# Antibody Fv variants against a DUF4286 protein

The target is a DUF4286 domain-containing protein from Bacteroidota.

Target sequence: MILYNVTVSLDENIEADWLQWMKEDHIPKVMDTGMFVDRKIFKLLSHEQEGAITYAIQYFADSINHIHEYQEKYAEALQAQHTEKFKDKFVAFRTMLEHVD

Starting Fv, numbered sequentially along each chain: VH: QVQLVQSGAEVKKPGASVKVSCKGSGYSLSKVAVHWVRQAPGQRLEWIGEIHAPVGLEKYNQKFKGRVTLTVDISASTAYMELSSLRSEDTAVYYCARIDPSTDIIALLIWGQGTLVTVSS VL: DVVMTQSPLSLPVTPGEPASISCRSSQSVLDSNGYTWLNWYLQKPGQSPQLLIYGVSDRASGVPDRFSGSGSGTDFTLKISRVEAEDVGVYYCMQDLKVPLTFGQGTKVEIK

The predicted pose of the binder on its target:
Amino acid sequence: MILYNVTVSLDENIEADWLQWMKEDHIPKVMDTGMFVDRKIFKLLSHEQEGAITYAIQYFADSINHIHEYQEKYAEALQAQHTEKFKDKFVAFRTMLEHVD
Amino acid sequence: QVQLVQSGAEVKKPGASVKVSCKGSGYSLSKVAVHWVRQAPGQRLEWIGEIHAPVGLEKYNQKFKGRVTLTVDISASTAYMELSSLRSEDTAVYYCARIDPSTDIIALLIWGQGTLVTVSS
Amino acid sequence: DVVMTQSPLSLPVTPGEPASISCRSSQSVLDSNGYTWLNWYLQKPGQSPQLLIYGVSDRASGVPDRFSGSGSGTDFTLKISRVEAEDVGVYYCMQDLKVPLTFGQGTKVEIK
Repeated sequence: MILYNVTVSLDENIEADWLQWMKEDHIPKVMDTGMFVDRKIFKLLSHEQEGAITYAIQYFADSINHIHEYQEKYAEALQAQHTEKFKDKFVAFRTMLEHVD
Repeated sequence: QVQLVQSGAEVKKPGASVKVSCKGSGYSLSKVAVHWVRQAPGQRLEWIGEIHAPVGLEKYNQKFKGRVTLTVDISASTAYMELSSLRSEDTAVYYCARIDPSTDIIALLIWGQGTLVTVSS
Repeated sequence: DVVMTQSPLSLPVTPGEPASISCRSSQSVLDSNGYTWLNWYLQKPGQSPQLLIYGVSDRASGVPDRFSGSGSGTDFTLKISRVEAEDVGVYYCMQDLKVPLTFGQGTKVEIK
């Protein structure tokens, strides 16, 4: 089990619109690629910065190869949709974690 | 078993169009892209394009841009490739192919049987 | 376009002997995460292509261990340690990173 974790720091004034769009449109499209078997979304409660709100979107894959396929075949197009909608109002970074227990 | 079954051979005149179908069995969860590849007699395999209908992604080999249309009927588990303005050099066997996302194999694994399209005057 | 160049184009072999097929890409097919998008296919006479090797060296399910892939950068090799009669056909390398996806010319392996 591999976790593809997307950490997004948002301007606080877009949180409601961003969260609604993520739940209703973007996350379902990422799942529709067929590369992930589950997803969870968390709001960061620690180390808060004034004017910014941080979320972790967690996508779970059965193998690292599914994440390779996602990143090379789908990620650019799906990330462009996010950027087009919320340009200059967020920063994001991505990590991959292996389940060890 | 996942299989891809293509429509039968076609004979066409130059300037006509052809529409090749590719039906998947076991496709109830098929959300991965369908690729189209052709092979002219005595030549190498040539990638035409891919379509992932649920995600709205289409990619085409520039060589065929403007003449090829890829579509998917998700409810029928059937992909289609339409090639217009046919020329004699379009005579080839046309294949559909896809990955199997239930495995870690991220190369085209499942291939249709091929459809011979012959373009002659 | 990424040009895939195979050598040799024709390879007659005696059954039980090894075979080696070279493939060169005109550009790197290594992605930013360390995965190399280089695959090998066998097309037996009258059949659709079948996947042998993906990611340079990983055998597809059911592919005998006499098939092995290796290489890095732009230079790749498929080896058959002991050719059998069922191995006849045309072998293609294929890059799956850059659009358009491209195949080599093919190497026809025949029993002599």

All structures and binding effects described here are computed predictions, not measurements.

## 1. Light-chain W37R

Light-chain W37, in CDR-L1, lies against target helix residues H68, E69, E72 and K73. With W37R, predicted binding comes out far weaker than for the starting design, which remains the template.

The variant cannot be placed reliably on the target, so its contacts are unknown. Arginine might seem suited to two glutamates, but this patch of mixed charge probably needs the broad, flat indole ring.

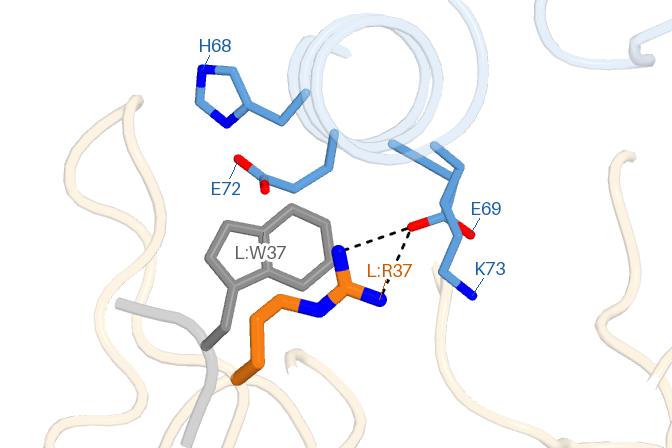
Light-chain W37R, with the old side chain in gray, the new one in orange, and target H68, E69, E72 and K73 in blue. These views use one predicted model apiece and draw its polar contacts as dashes; only those that persist from model to model count as bonds in the text.

## 2. Light-chain L101Y

Light-chain L101, in CDR-L3, only grazes target K73. Adding L101Y to the binder should make binding much tighter, and this variant becomes the template.

The tyrosine packs against target K73 and hydrogen-bonds to it, while light-chain D96 loses its salt bridge to that lysine. Heavy-chain H52 and P54 also gain contacts with target T33 and D32, respectively. Tyrosine's longer reach and polar tip may help seat the whole Fv.

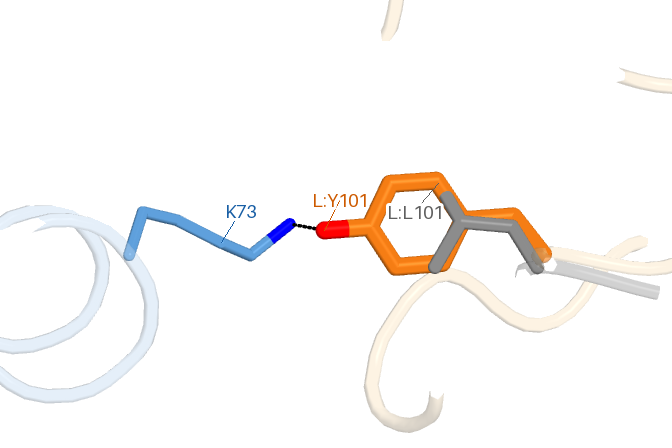
Light-chain L101Y beside target K73.

## 3. Heavy-chain I106L

Heavy-chain I106, in CDR-H3, rests on target N65 and E69. The prediction for I106L is a large impairment, so isoleucine stays.

Leucine touches the same two residues, but packing is lost between heavy-chain P101 and target M35, and between light-chain D31 and target E72. Moving the side-chain branch outward by one carbon may be enough to shift the neighboring loops.

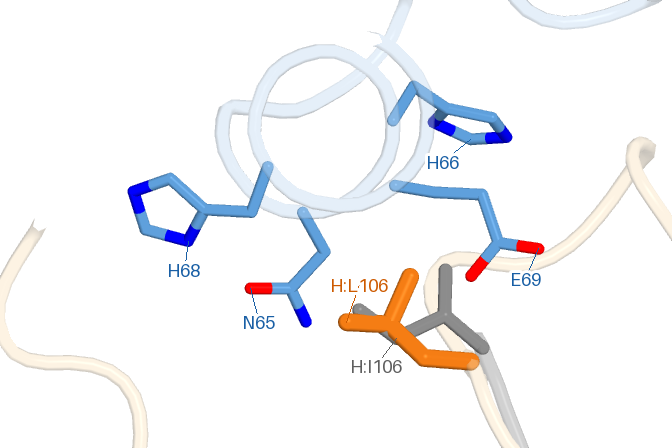
Heavy-chain I106L with target N65, H66, H68 and E69.

## 4. Heavy-chain S30K/light-chain D31S

Heavy-chain S30, in CDR-H1, brushes target D32, while light-chain D31, in CDR-L1, presses against the similarly charged target E72. With S30K/D31S, computed binding comes out stronger than for the template, and both mutations are carried forward.

Each new residue makes only marginal contact with the same partner. Light-chain N33 gains a hydrogen bond and packing with target H68, although light-chain W37 loses its packing on target E69. Relief of repulsion between two carboxylates is a plausible cause, but neither mutation is tested alone.

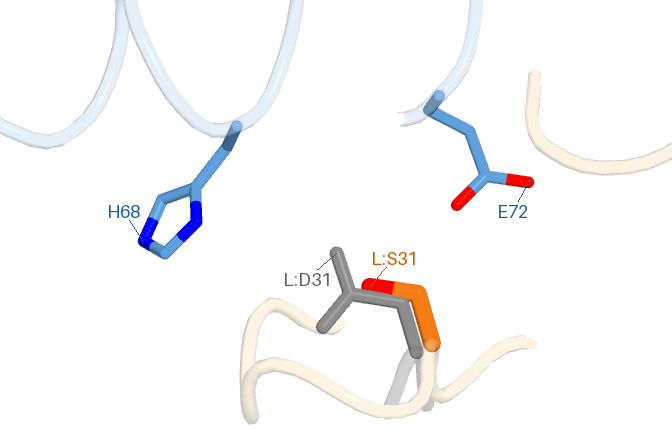
Light-chain D31S near target H68 and E72.

## 5. Light-chain W37D

Light-chain W37 now covers target H68, E72 and K73. Adding W37D should make binding much weaker, so the template is unchanged.

Aspartate gives up that packing and puts a negative charge near target E72, which also loses its packing with light-chain L97. Since replacements of either charge fare badly, the large aromatic surface is probably what matters.

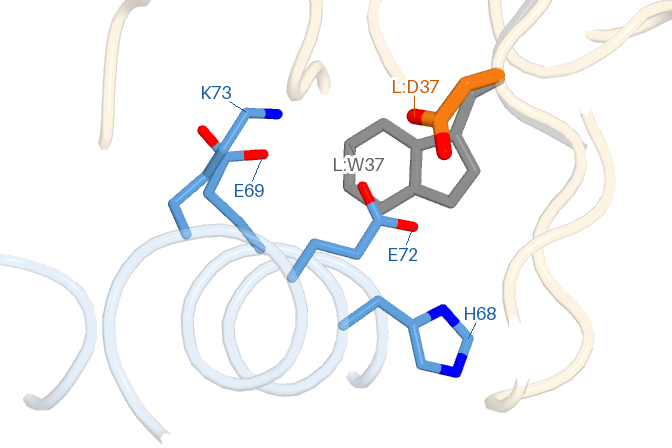
Light-chain W37D with target H68, E69, E72 and K73.

## 6. Heavy-chain A33G/light-chain L97Y

Heavy-chain A33, in CDR-H1, just reaches target Y74, and light-chain L97, in CDR-L3, sits against target E72. For A33G/L97Y, the expected effect is impaired binding, and neither mutation is kept.

Glycine has no lasting target contact, tyrosine still meets target E72, and heavy-chain L57 comes away from target A77. Either a looser backbone or a bulkier side chain could be responsible.

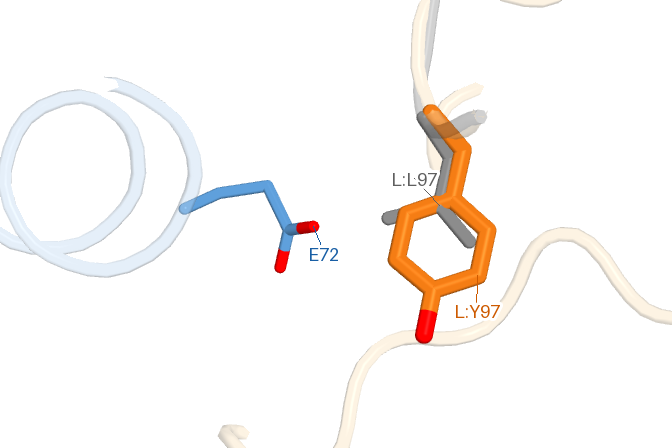
Light-chain L97Y beside target E72.

## 7. Heavy-chain H52R/light-chain Y35H

Heavy-chain H52, in CDR-H2, packs against target T33 and Y74 and hydrogen-bonds to the T33 backbone. Light-chain Y35, in CDR-L1, leans on target H68. With H52R/Y35H, modelled binding comes out far weaker than for the template, which is retained.

No dependable arrangement of the complex emerges. Two rings that contact the target change at once, so the damage may come from either or both.

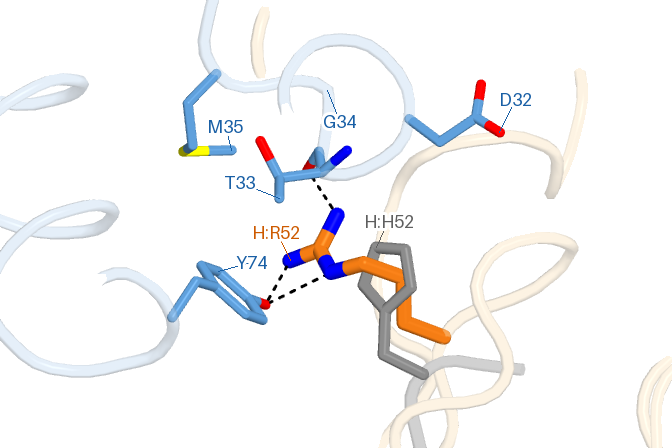
Heavy-chain H52R with target D32, T33, G34, M35 and Y74.

## 8. Heavy-chain P54G

Heavy-chain P54, in CDR-H2, packs against target D32. Adding P54G should tighten binding, and this variant becomes the template.

Glycine hardly contacts target D32, but heavy-chain K30 now forms a salt bridge with that aspartate. Heavy-chain K31 and V55 lose packing on target G34 and D32, respectively. Removing the rigid proline may let the loops settle so that the charges pair, outweighing the lost packing.

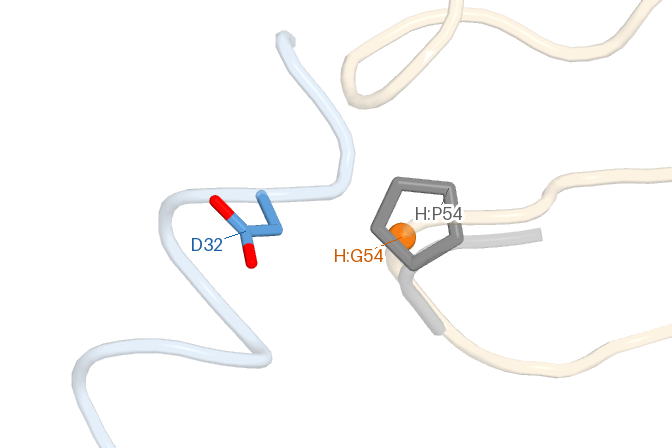
Heavy-chain P54G beside target D32.

## 9. Heavy-chain L57Y/light-chain Y54Q

Heavy-chain L57, in CDR-H2, spans target Y74 and A77, while light-chain framework residue Y54 skims target N65. The forecast for L57Y/Y54Q is impaired binding, so the template stands.

The new tyrosine retains target Y74 but loses A77, and heavy-chain K59 loses its hydrogen bond to the target K73 backbone. The glutamine remains peripheral. Leucine may fit this helix surface better, though the framework mutation could also contribute.

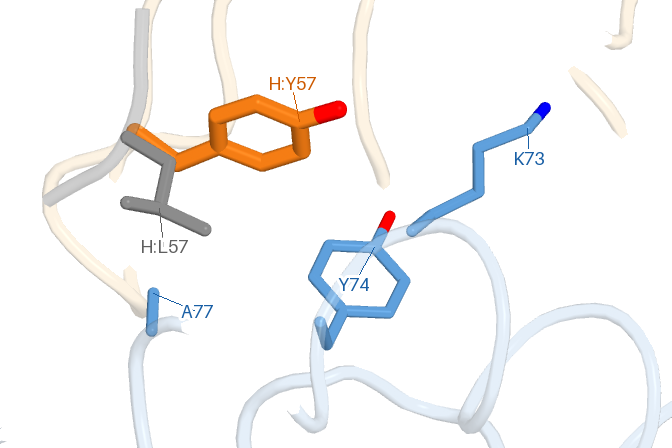
Heavy-chain L57Y with target K73, Y74 and A77.

## 10. Light-chain V56A

Light-chain V56, in CDR-L2, makes no consistent contact with the target. With V56A, predicted binding comes out about equal to that of the template, which keeps valine.

Alanine does not engage the target either. Trimming a side chain outside the interface probably changes little, even within a CDR.

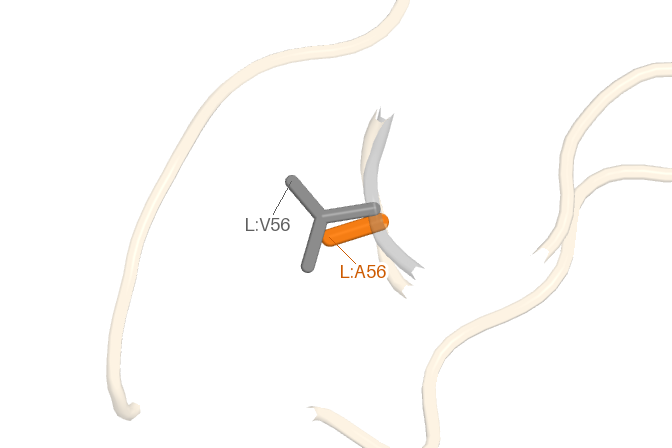
Light-chain V56A, with no target residue close enough to draw.

## 11. Heavy-chain Y27T

Heavy-chain Y27, in CDR-H1, has only a glancing contact with target G34. Adding Y27T should make little difference to binding, and it is not adopted.

Threonine has no steady target partner. Target D32 gains packing from heavy-chain K31, while its backbone loses a hydrogen bond to heavy-chain H52. These changes may offset each other.

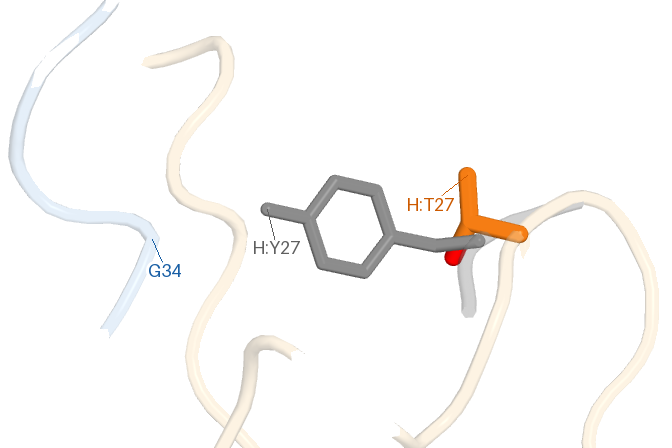
Heavy-chain Y27T near target G34.

## 12. Heavy-chain H52Y/light-chain L97Y

Heavy-chain H52 now hydrogen-bonds to the backbone of target D32 and T33 and packs against T33 and Y74. Light-chain L97 contacts target E72. For H52Y/L97Y, the prediction is a severe impairment, and both mutations are dropped.

Heavy-chain Y52 lies against target K73 and Y74 without either hydrogen bond, while light-chain Y97 stays on target E72. Target M35 trades heavy-chain P101 for I99. Losing histidine's compact polar fit is a likely cost, but L97Y also appears in the weaker variant 6 and may share the blame.

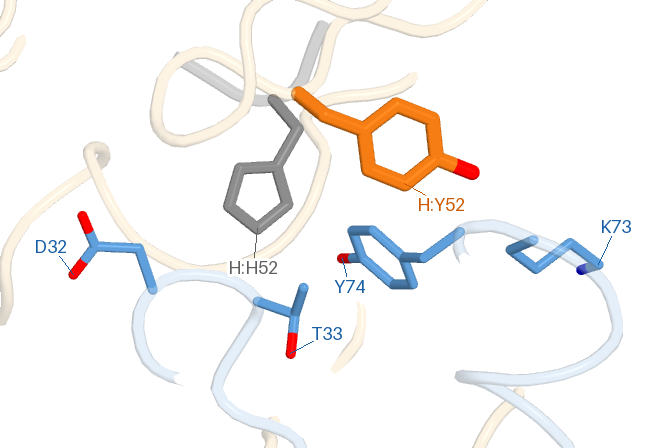
Heavy-chain H52Y with target D32, T33, K73 and Y74.

## 13. Heavy-chain Y27N/I106L

Heavy-chain Y27 grazes target G34, and heavy-chain I106 lies on target N65 and E69. With Y27N/I106L, computed binding comes out far weaker than for the template, which stays in place.

Asparagine makes no stable target contact. Leucine keeps both partners, but heavy-chain P101 again loses target M35. The match to variant 3, where I106L acts alone, points to leucine as the main cause.

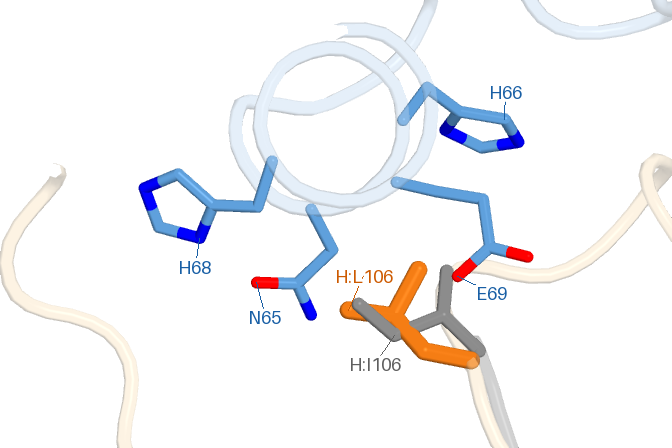
Heavy-chain I106L beside target N65, H66, H68 and E69.

## 14. Heavy-chain K31R

Heavy-chain K31, in CDR-H1, lightly touches the target from M31 through G34. Adding K31R should leave binding essentially unchanged, so lysine remains.

Arginine packs against target D32 and forms a salt bridge with it. That may add little because heavy-chain K30 already pairs with this aspartate, and ion pairs must also pay for displacing water.

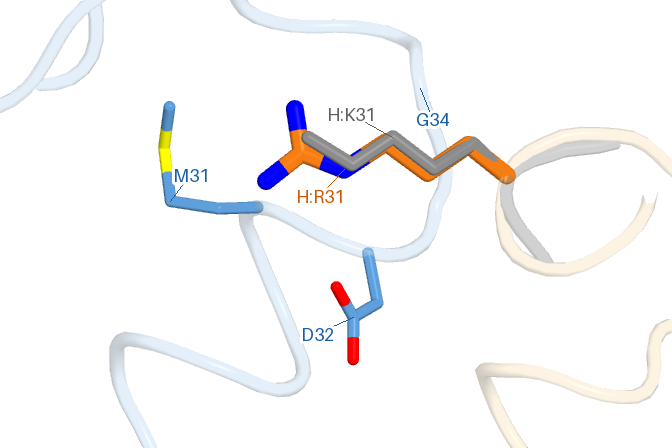
Heavy-chain K31R with target M31, D32 and G34.

## 15. Heavy-chain I106N

Heavy-chain I106 presents a nonpolar surface to target N65 and E69. The expected effect of I106N is impaired binding, and the template is retained.

Asparagine meets the same partners, so the contacts do not explain the loss. Together with the leucine result, it suggests a preference for isoleucine's β-branched shape over hydrophobicity alone.

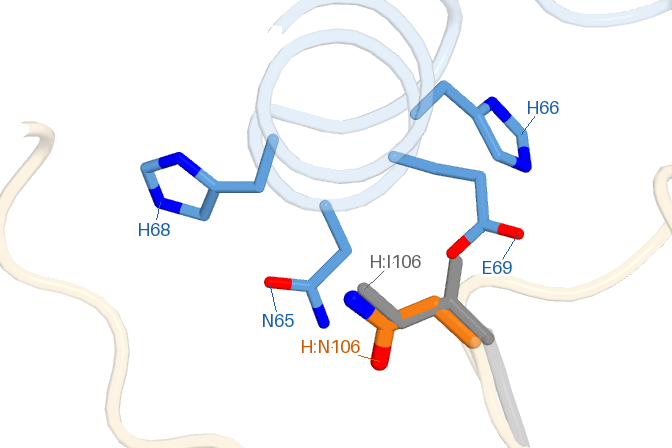
Heavy-chain I106N with target N65, H66, H68 and E69.

## 16. Light-chain Y35L

Light-chain Y35 rests against target H68. With Y35L, modelled binding comes out weaker than for the template, so tyrosine stays.

Leucine still packs against that histidine, leaving no lost contact to blame. A flat aromatic ring may simply complement the imidazole better than a branched aliphatic group does.

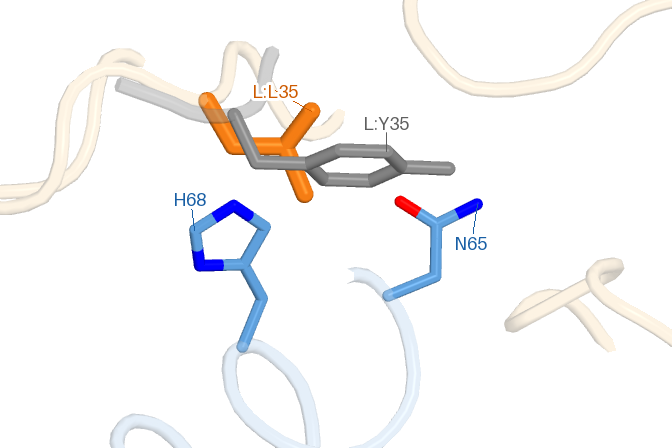
Light-chain Y35L near target N65 and H68.

## 17. Heavy-chain G54R

Heavy-chain G54 scarcely reaches target D32. Adding G54R should weaken binding, and glycine is kept.

Arginine packs against target K29 and D32, forming a salt bridge with the aspartate but approaching the lysine's positive charge. Despite extra packing by heavy-chain K31 and V55, heavy-chain H52 loses its hold on target T33, and heavy-chain K59 its bond to the target K73 backbone. Repulsion and lost hydrogen bonds probably outweigh the gains.

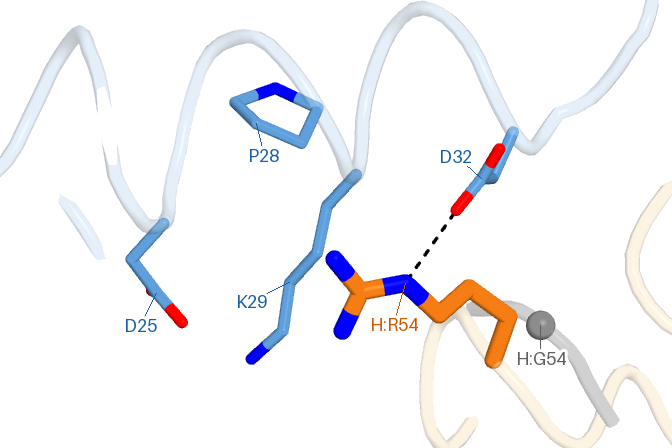
Heavy-chain G54R with target D25, P28, K29 and D32.

## 18. Light-chain S31F

Light-chain S31 makes only faint contact with target E72. The prediction for S31F is impaired binding, so serine remains.

Phenylalanine packs against target Q71 and E72, and light-chain W37 and Y101 regain packing on target E69 and K73, respectively. These added contacts do not explain the outcome. One possibility is that the ring shields polar groups from water without offering hydrogen bonds in return.

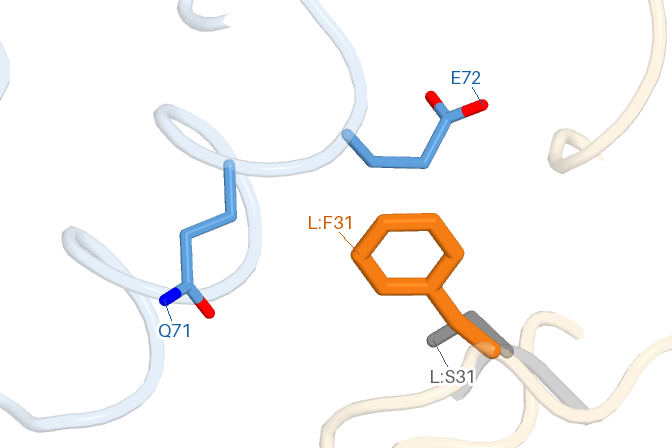
Light-chain S31F beside target Q71 and E72.

## The final template

The best design is variant 8, which carries heavy-chain S30K/P54G and light-chain D31S/L101Y. It is predicted to bind far more strongly than the start, and its interface is modelled with confidence.

Final sequence: VH: QVQLVQSGAEVKKPGASVKVSCKGSGYSLKKVAVHWVRQAPGQRLEWIGEIHAGVGLEKYNQKFKGRVTLTVDISASTAYMELSSLRSEDTAVYYCARIDPSTDIIALLIWGQGTLVTVSS VL: DVVMTQSPLSLPVTPGEPASISCRSSQSVLSSNGYTWLNWYLQKPGQSPQLLIYGVSDRASGVPDRFSGSGSGTDFTLKISRVEAEDVGVYYCMQDLKVPYTFGQGTKVEIK

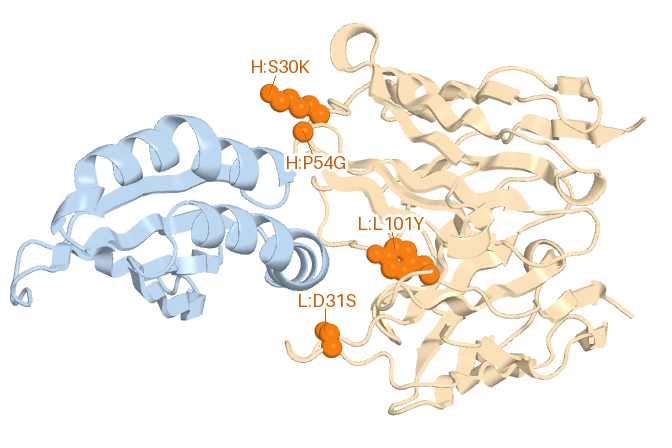
The final complex, with the target in pale blue, the binder in pale orange and side chains that differ from the start as orange spheres.

## What this target wants from a binder

Along the target helix from H68 to K73, the predictions favor aromatic light-chain residues: Y35, W37 and Y101. Y101 brings a large predicted gain, although its contacts with target K73 are not steady in the final model. At light-chain position 31, beside target E72, small neutral serine is preferred to phenylalanine and probably to aspartate.

On the heavy chain, they favor β-branched I106 against target N65 and E69, while the neighboring CDR-H3 backbone hydrogen-bonds to target N65 and H66. Around target D32 and T33, the preferred combination is flexible heavy-chain G54, positive K30 and hydrogen-bonding H52. Heavy-chain L57 covers target Y74 and A77, and light-chain L97 covers target E72. Support for K30, H52 and both leucines comes only from paired mutations.

The predictions argue against putting a charge at light-chain position 37, reshaping heavy-chain I106, or placing bulky residues at heavy-chain 54 and light-chain 31. An extra contact or salt bridge is not enough to improve computed binding, and each must be weighed against what it disturbs.